A binder for this site on the Propionibacterium endonuclease domain-containing protein had to satisfy mixed chemistry: an exposed strand edge, nonpolar side chains beside it, and a rim of charged residues. All structures and binding outcomes here were predicted by computer, and none was measured in an experiment.

Target sequence: MCMTLPGVESALESRYVRNVVRDHALPEGERQVWLGRTRVDCLIPEYGLIIELDGRAHHEHRRFRDMGRDNANLVDRGLVTLRYGWHDVATRPCSVARQLASILHRRGWDGRPRPCKRCREPGPQLH

Starting 63-residue minibinder: MPEYMRKFLRQYRRLRRYLRKNGIKPYRIEADDSKSNPYITMILKYKDLKGKDVTKIIKVRKN

A model of the two together, with the target as the first chain:
Amino acid sequence: MCMTLPGVESALESRYVRNVVRDHALPEGERQVWLGRTRVDCLIPEYGLIIELDGRAHHEHRRFRDMGRDNANLVDRGLVTLRYGWHDVATRPCSVARQLASILHRRGWDGRPRPCKRCREPGPQLH
Amino acid sequence: MPEYMRKFLRQYRRLRRYLRKNGIKPYRIEADDSKSNPYITMILKYKDLKGKDVTKIIKVRKN
Repeated sequence: MCMTLPGVESALESRYVRNVVRDHALPEGERQVWLGRTRVDCLIPEYGLIIELDGRAHHEHRRFRDMGRDNANLVDRGLVTLRYGWHDVATRPCSVARQLASILHRRGWDGRPRPCKRCREPGPQLH
Repeated sequence: MPEYMRKFLRQYRRLRRYLRKNGIKPYRIEADDSKSNPYITMILKYKDLKGKDVTKIIKVRKN
């Protein structure tokens, strides 16, 4: 597996922006924002949210370091981190959008998510 | 929402609209909203339409 193919991380971020955010009329925020010595994938300043998009498998040490950084951003800056993986964004963009919209509403967003084409498509239903 | 945050977001949205309208993508964005900082700041670096490097700073006192 190539660890650093050109455009791989950009593709996940582009898919998030298109399929989760724009398709559902959610706030876009800013991408690739420096917070001190660390860079976050997306910051939504109006609602105090960090979005981290991670398309790679995690080792235990990496997961622990991610939690530490998320906790520091929460304590020092009041910023809550939401983490989404490739499978979330690629296979469940509408579910990610619903979750994000719910969180945005709890933090003061007064907009409404727009249903996208995939939301209206017939699909397997579990009864 | 605190008044300083409304002022910050107004400036931020105005700059963002200008950049998007002109097709300008910042190549670096920094923010500092640490609770200990008496200011909320955001720094955007971009190339203007003539290719010149510009640093725009939004800085608002929290009171």

In the starting model, I29 and A31 on the binder's first strand formed backbone hydrogen bonds with target W34, while binder R28 and E30 lay against that tryptophan. From the binder's first helix, L9 and R13 met target E46, and Y12 and R16 met target E30, both arginines forming salt bridges. Binder D32 paired with target R77, and binder K35 bonded to the backbone of target D76. Swaps always refer to the binder, and each trial was compared with the incumbent, the best design so far.

Trial 1, R16N with R28M, ranked far lower than the start. No reliable pose emerged, but neutral asparagine could not have kept the helix's salt bridge from position 16 to target E30, and methionine replaced an arginine resting on target W34.

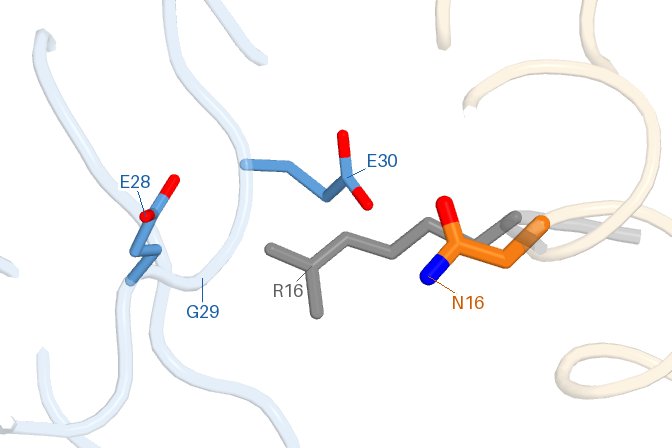
R16N overlaid on the earlier pose near target E28, G29 and E30, with the old side chain gray, the new one orange and target residues blue. Each close-up shows one of several predicted models, with close polar atoms joined by dashes; some don't hold up in repeat predictions, and the text doesn't count them.

Trial 2 combined L9Y and E30F and also ranked far lower. Aromatic rings replaced side chains touching target E46 and W34, respectively, and the binder's placement became too uncertain to blame either.

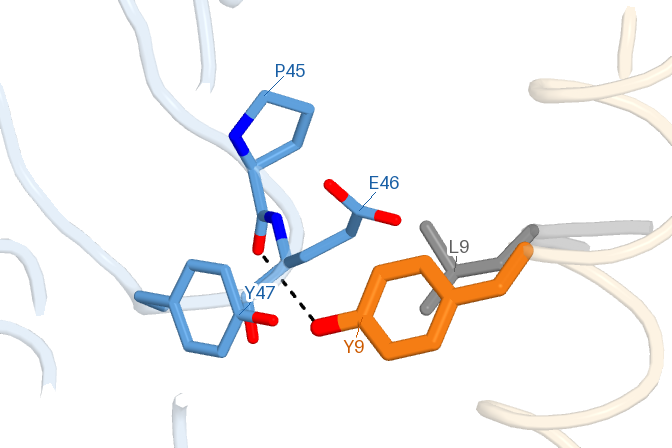
L9Y beside target P45, E46 and Y47.

In trial 3, M5L and L9F ranked higher, giving a new incumbent. Within the helix, binder F9 kept leucine's contact with target E46 and also reached P45, while position 5 had no stable contact before or after. An aromatic face suits a proline ring, so F9 was the likelier contributor, though it was not tested alone.

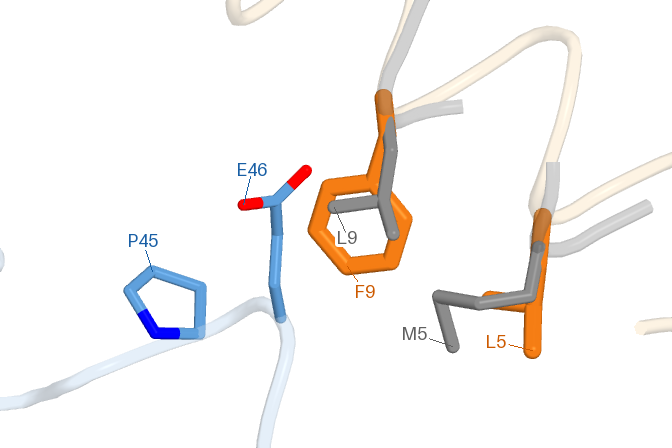
L9F and M5L with target P45 and E46.

With R20G and R28A, trial 4 ranked far lower, and no dependable pose remained. Alanine removed most of a side chain that had covered target W34. Binder R20 had no lasting target contact, but glycine may have destabilized its helix.

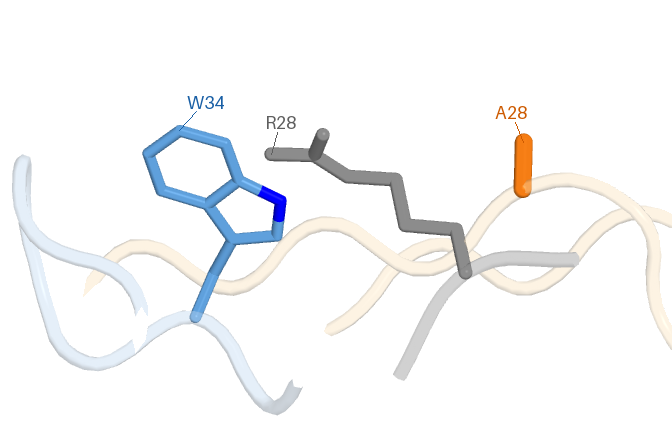
R28A beside target W34.

Trial 5 introduced R28V and I29V and ranked far lower. The pose was unresolved; shortening these strand residues plausibly reduced packing from binder position 28 onto target W34, and from 29 onto target E30 and V33.

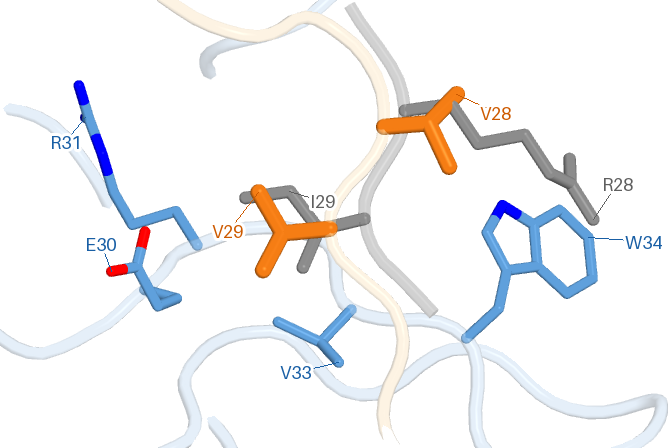
I29V and R28V overlaid on the earlier pose near target E30, R31, V33 and W34.

A31W and D33W, in trial 6, ranked lower. Binder W31 kept the strand pairing and added contacts with target V33, L43 and P45, while W33 in the binder's loop reached target P45 and R77. Binder M42 lost target P45, although binder K25 also left the like-charged target R31. These contacts did not readily explain the drop; two tryptophans may have been too bulky.

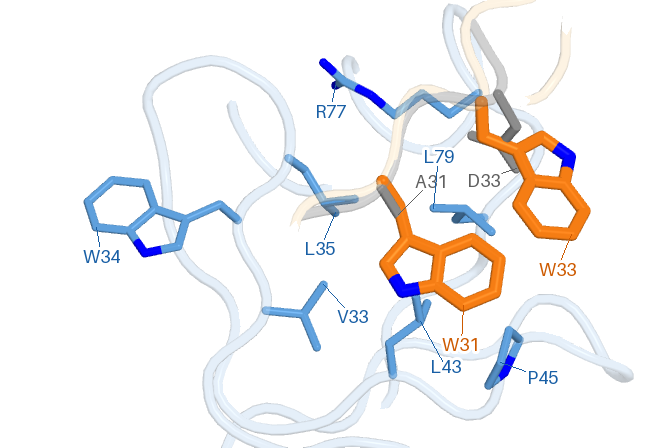
A31W and D33W among target V33, W34, L43, P45 and R77.

Trial 7, R20A with S34D, ranked far lower and yielded no trustworthy pose. Binder S34 had only grazed target D76 and R77 from its loop. Aspartate might have been repelled by D76, or binder R20 might have mattered indirectly.

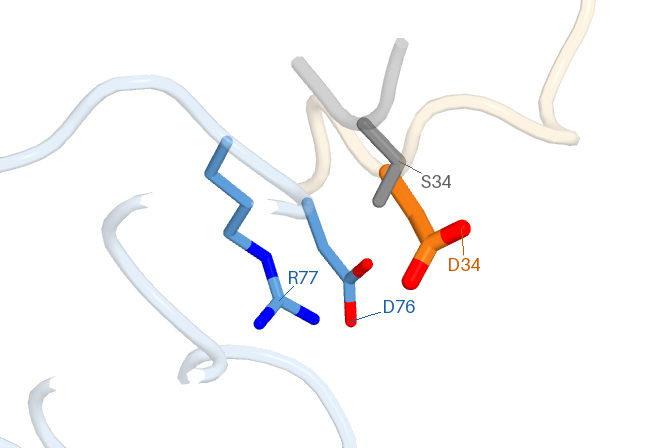
S34D near target D76 and R77.

R20H and E30V ranked far lower in trial 8. Valine replaced the strand glutamate lying against target W34, but with the binder's position unsettled, its effect could not be separated from that of the helix swap.

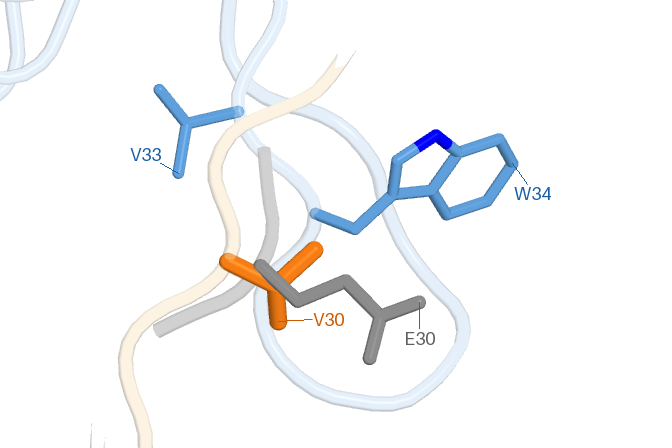
Binder E30V overlaid on the earlier pose near target V33 and W34.

Trial 9 paired R28K with E30P and ranked far lower, without a credible pose. Both original side chains had touched target W34. Lysine lacks arginine's flat stacking group, and proline probably distorted the pairing strand.

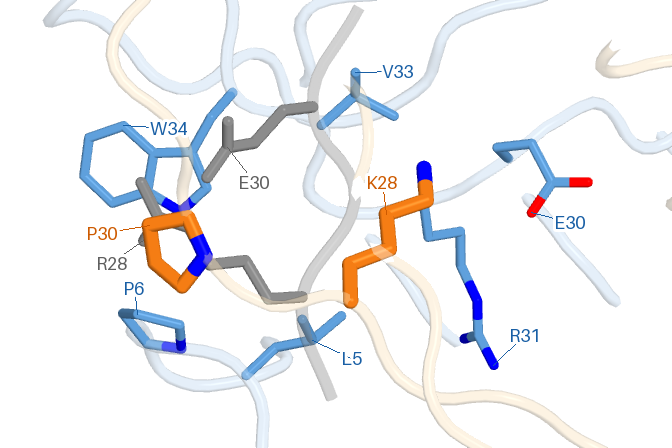
R28K and E30P near target R31, V33 and W34.

In trial 10, Y12R with K35S ranked far lower, leaving the docking uncertain. Binder Y12 had hydrogen-bonded to target E30 and rested against P45, a fit that flexible arginine may not have reproduced. Serine could in principle have kept the loop's backbone bond to target D76, but could not be cleared of blame.

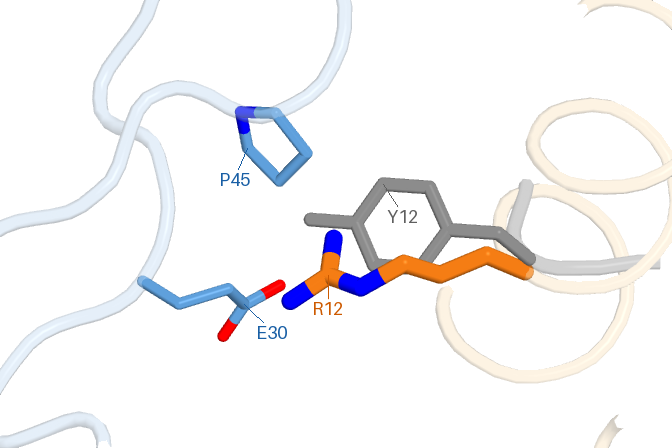
Y12R overlaid on the earlier pose near target E30 and P45.

Trial 11, A31F with D33L, ranked far higher and became the incumbent. Binder F31 retained the backbone bond to target W34 while covering V33, L43 and P45. Binder L33 settled against target L79, which aspartate had scarcely reached, and binder K35 gained target R77, although binder M42 lost target P45. Burying nonpolar surface probably helped. Since tryptophan at 31 had reached the same residues in trial 6, shape or the accompanying swap apparently mattered too.

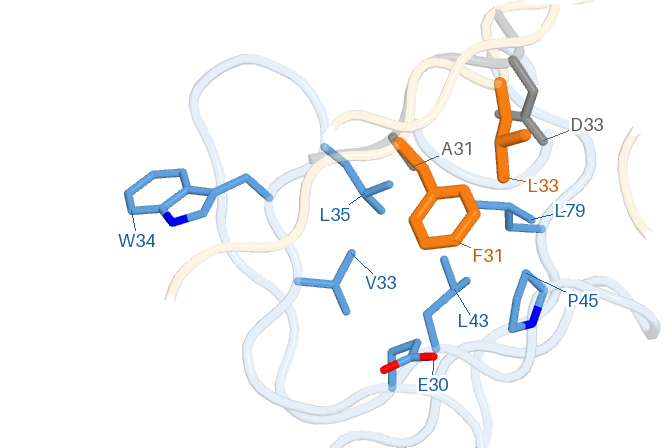
A31F and D33L among target V33, W34, L43, P45 and L79.

F31W and L33A ranked lower in trial 12. The larger ring touched target L35 instead of V33, and alanine gave up target L79. Binder Y12 also lost its packing against target P45, as did binder K35 against target D76 and R77, suggesting a wider disturbance of the fit.

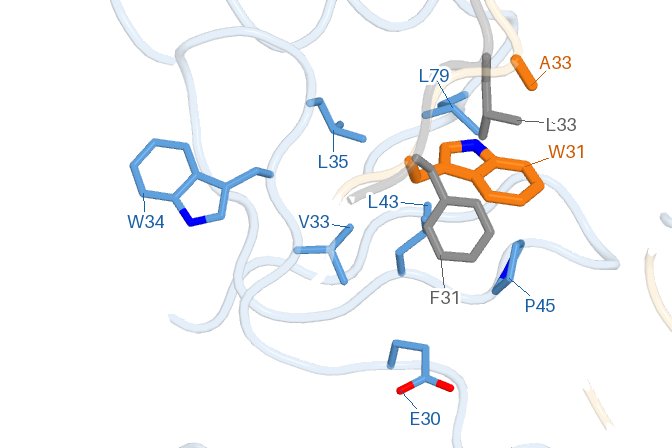
F31W and L33A among target V33, L35, L43, P45 and L79.

Trial 13 made the swaps F9Y and R28L and ranked lower. Tyrosine kept the contacts with target P45 and E46 and added a hydrogen bond to the P45 backbone, whereas leucine hardly reached target W34. That loss was the more visible cost, though tyrosine may have contributed.

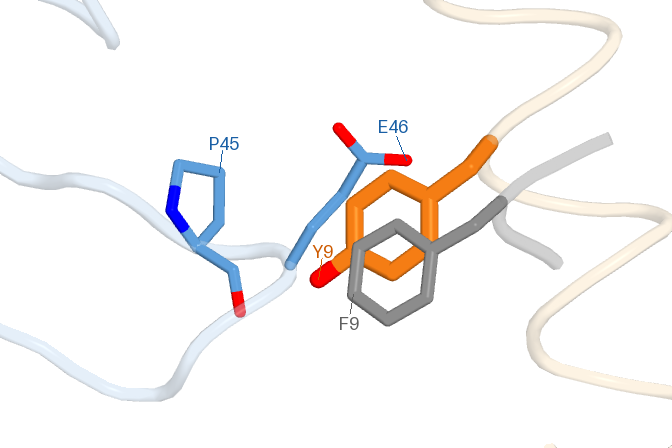
F9Y beside target P45 and E46.

With F9L and M42L, trial 14 ranked lower. Binder position 9 lost target P45, and position 42, on the second strand, had no persistent contact either way. Binder F31 gained target E30, but the result was consistent with a useful ring at 9.

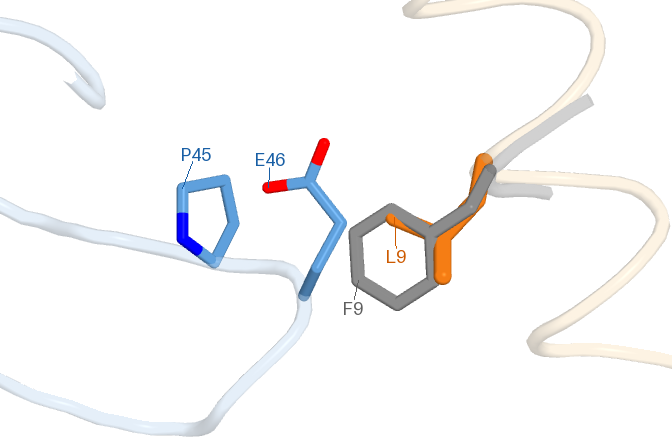
F9L beside target P45 and E46.

Trial 15, F9L with L33N, ranked about level with the incumbent, which was retained. Binder positions 9 and 31 both lost target P45, and F31 shifted from target V33 to L35. Binder N33 traded packing against target L79 for a hydrogen bond to the backbone of target R77, which also gained a salt bridge from binder D32 while losing binder K35. The polar gains may have offset the lost packing.

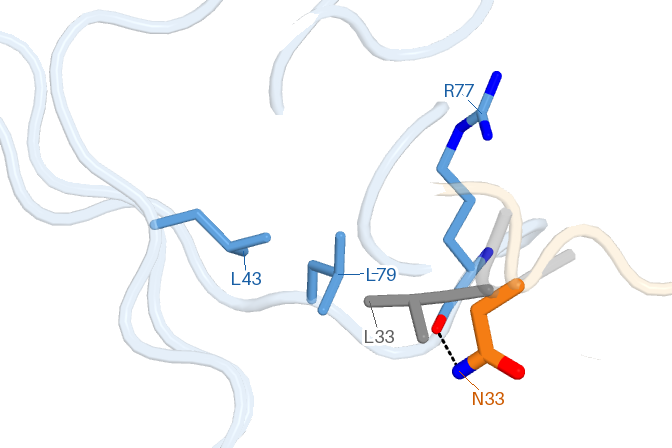
L33N near target L43, R77 and L79.

In trial 16, F9Q and R16K ranked far lower. Glutamine replaced the ring's packing with a hydrogen bond to target E46, and lysine kept the salt bridge to target E30 without arginine's packing. Binder Y12 lost target P45, and binder R13 lost its salt bridge to target E46. New contacts from binder L5 and L33, to target E46 and L43 respectively, apparently could not compensate.

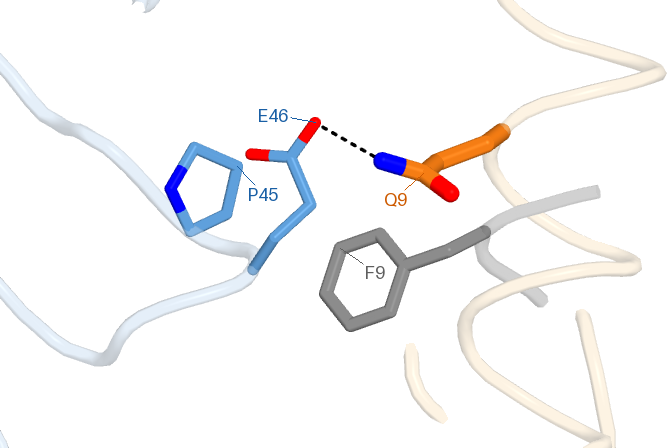
F9Q beside target P45 and E46.

Trial 17, L33F with L44F, ranked higher, and both swaps were kept. Binder F33 held target L79 and extended to P45, while F44 brought the binder's second strand against target E30. Binder F31 lost target V33 and binder K35 lost target R77, so the added reach of one or both rings presumably outweighed those losses.

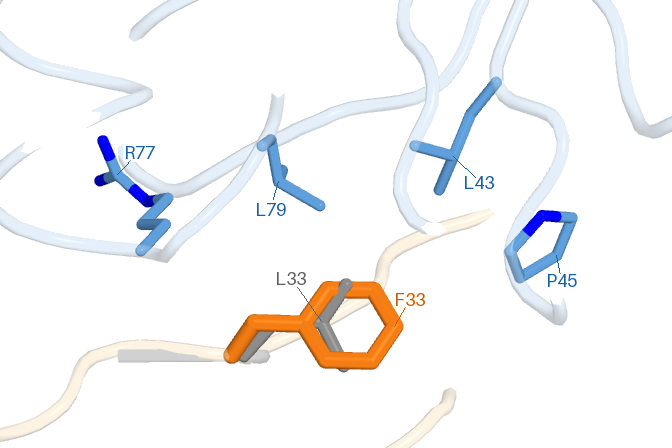
L33F among target L43, P45, R77 and L79.

That design was the best overall. Carrying M5L, L9F, A31F, D33F and L44F, it ranked far higher than the start and had a confidently predicted interface.

Final sequence: MPEYLRKFFRQYRRLRRYLRKNGIKPYRIEFDFSKSNPYITMIFKYKDLKGKDVTKIIKVRKN

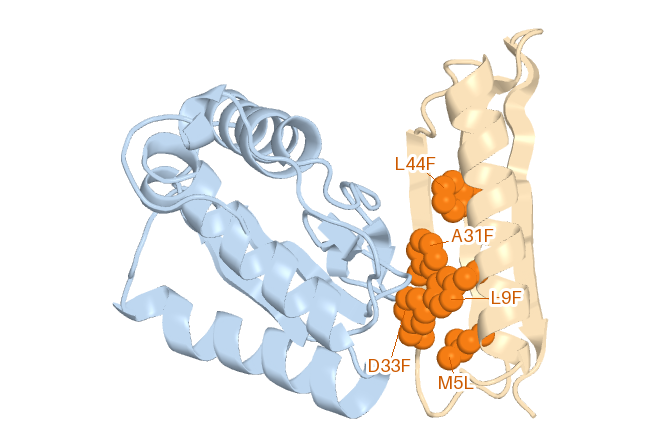
The final complex, with the target pale blue, the binder pale orange and side chains that differ from the start as orange spheres.

The predictions favored a binder strand paired with target W34 through the backbone at positions 29 and 31, with phenylalanines at binder positions 9, 31 and 33 gathered around target P45 and extending to L43 and L79. Leucine also served at binder position 33, and asparagine appeared to offer a polar alternative. Around this core, the favored binder kept R28 and E30 against target W34, R13 paired with target E46, and Y12, R16 and F44 at target E30.

The predictions disfavored designs with tryptophan at binder position 31, glutamine at 9 or aspartate at 34, and every design that replaced binder Y12, R16, R20, R28, I29, E30 or K35. Because swaps came in pairs, these individual preferences remained inferences. Overall, the models preferred well-fitted nonpolar contacts added while the strand pairing and the helix's salt bridges stayed intact.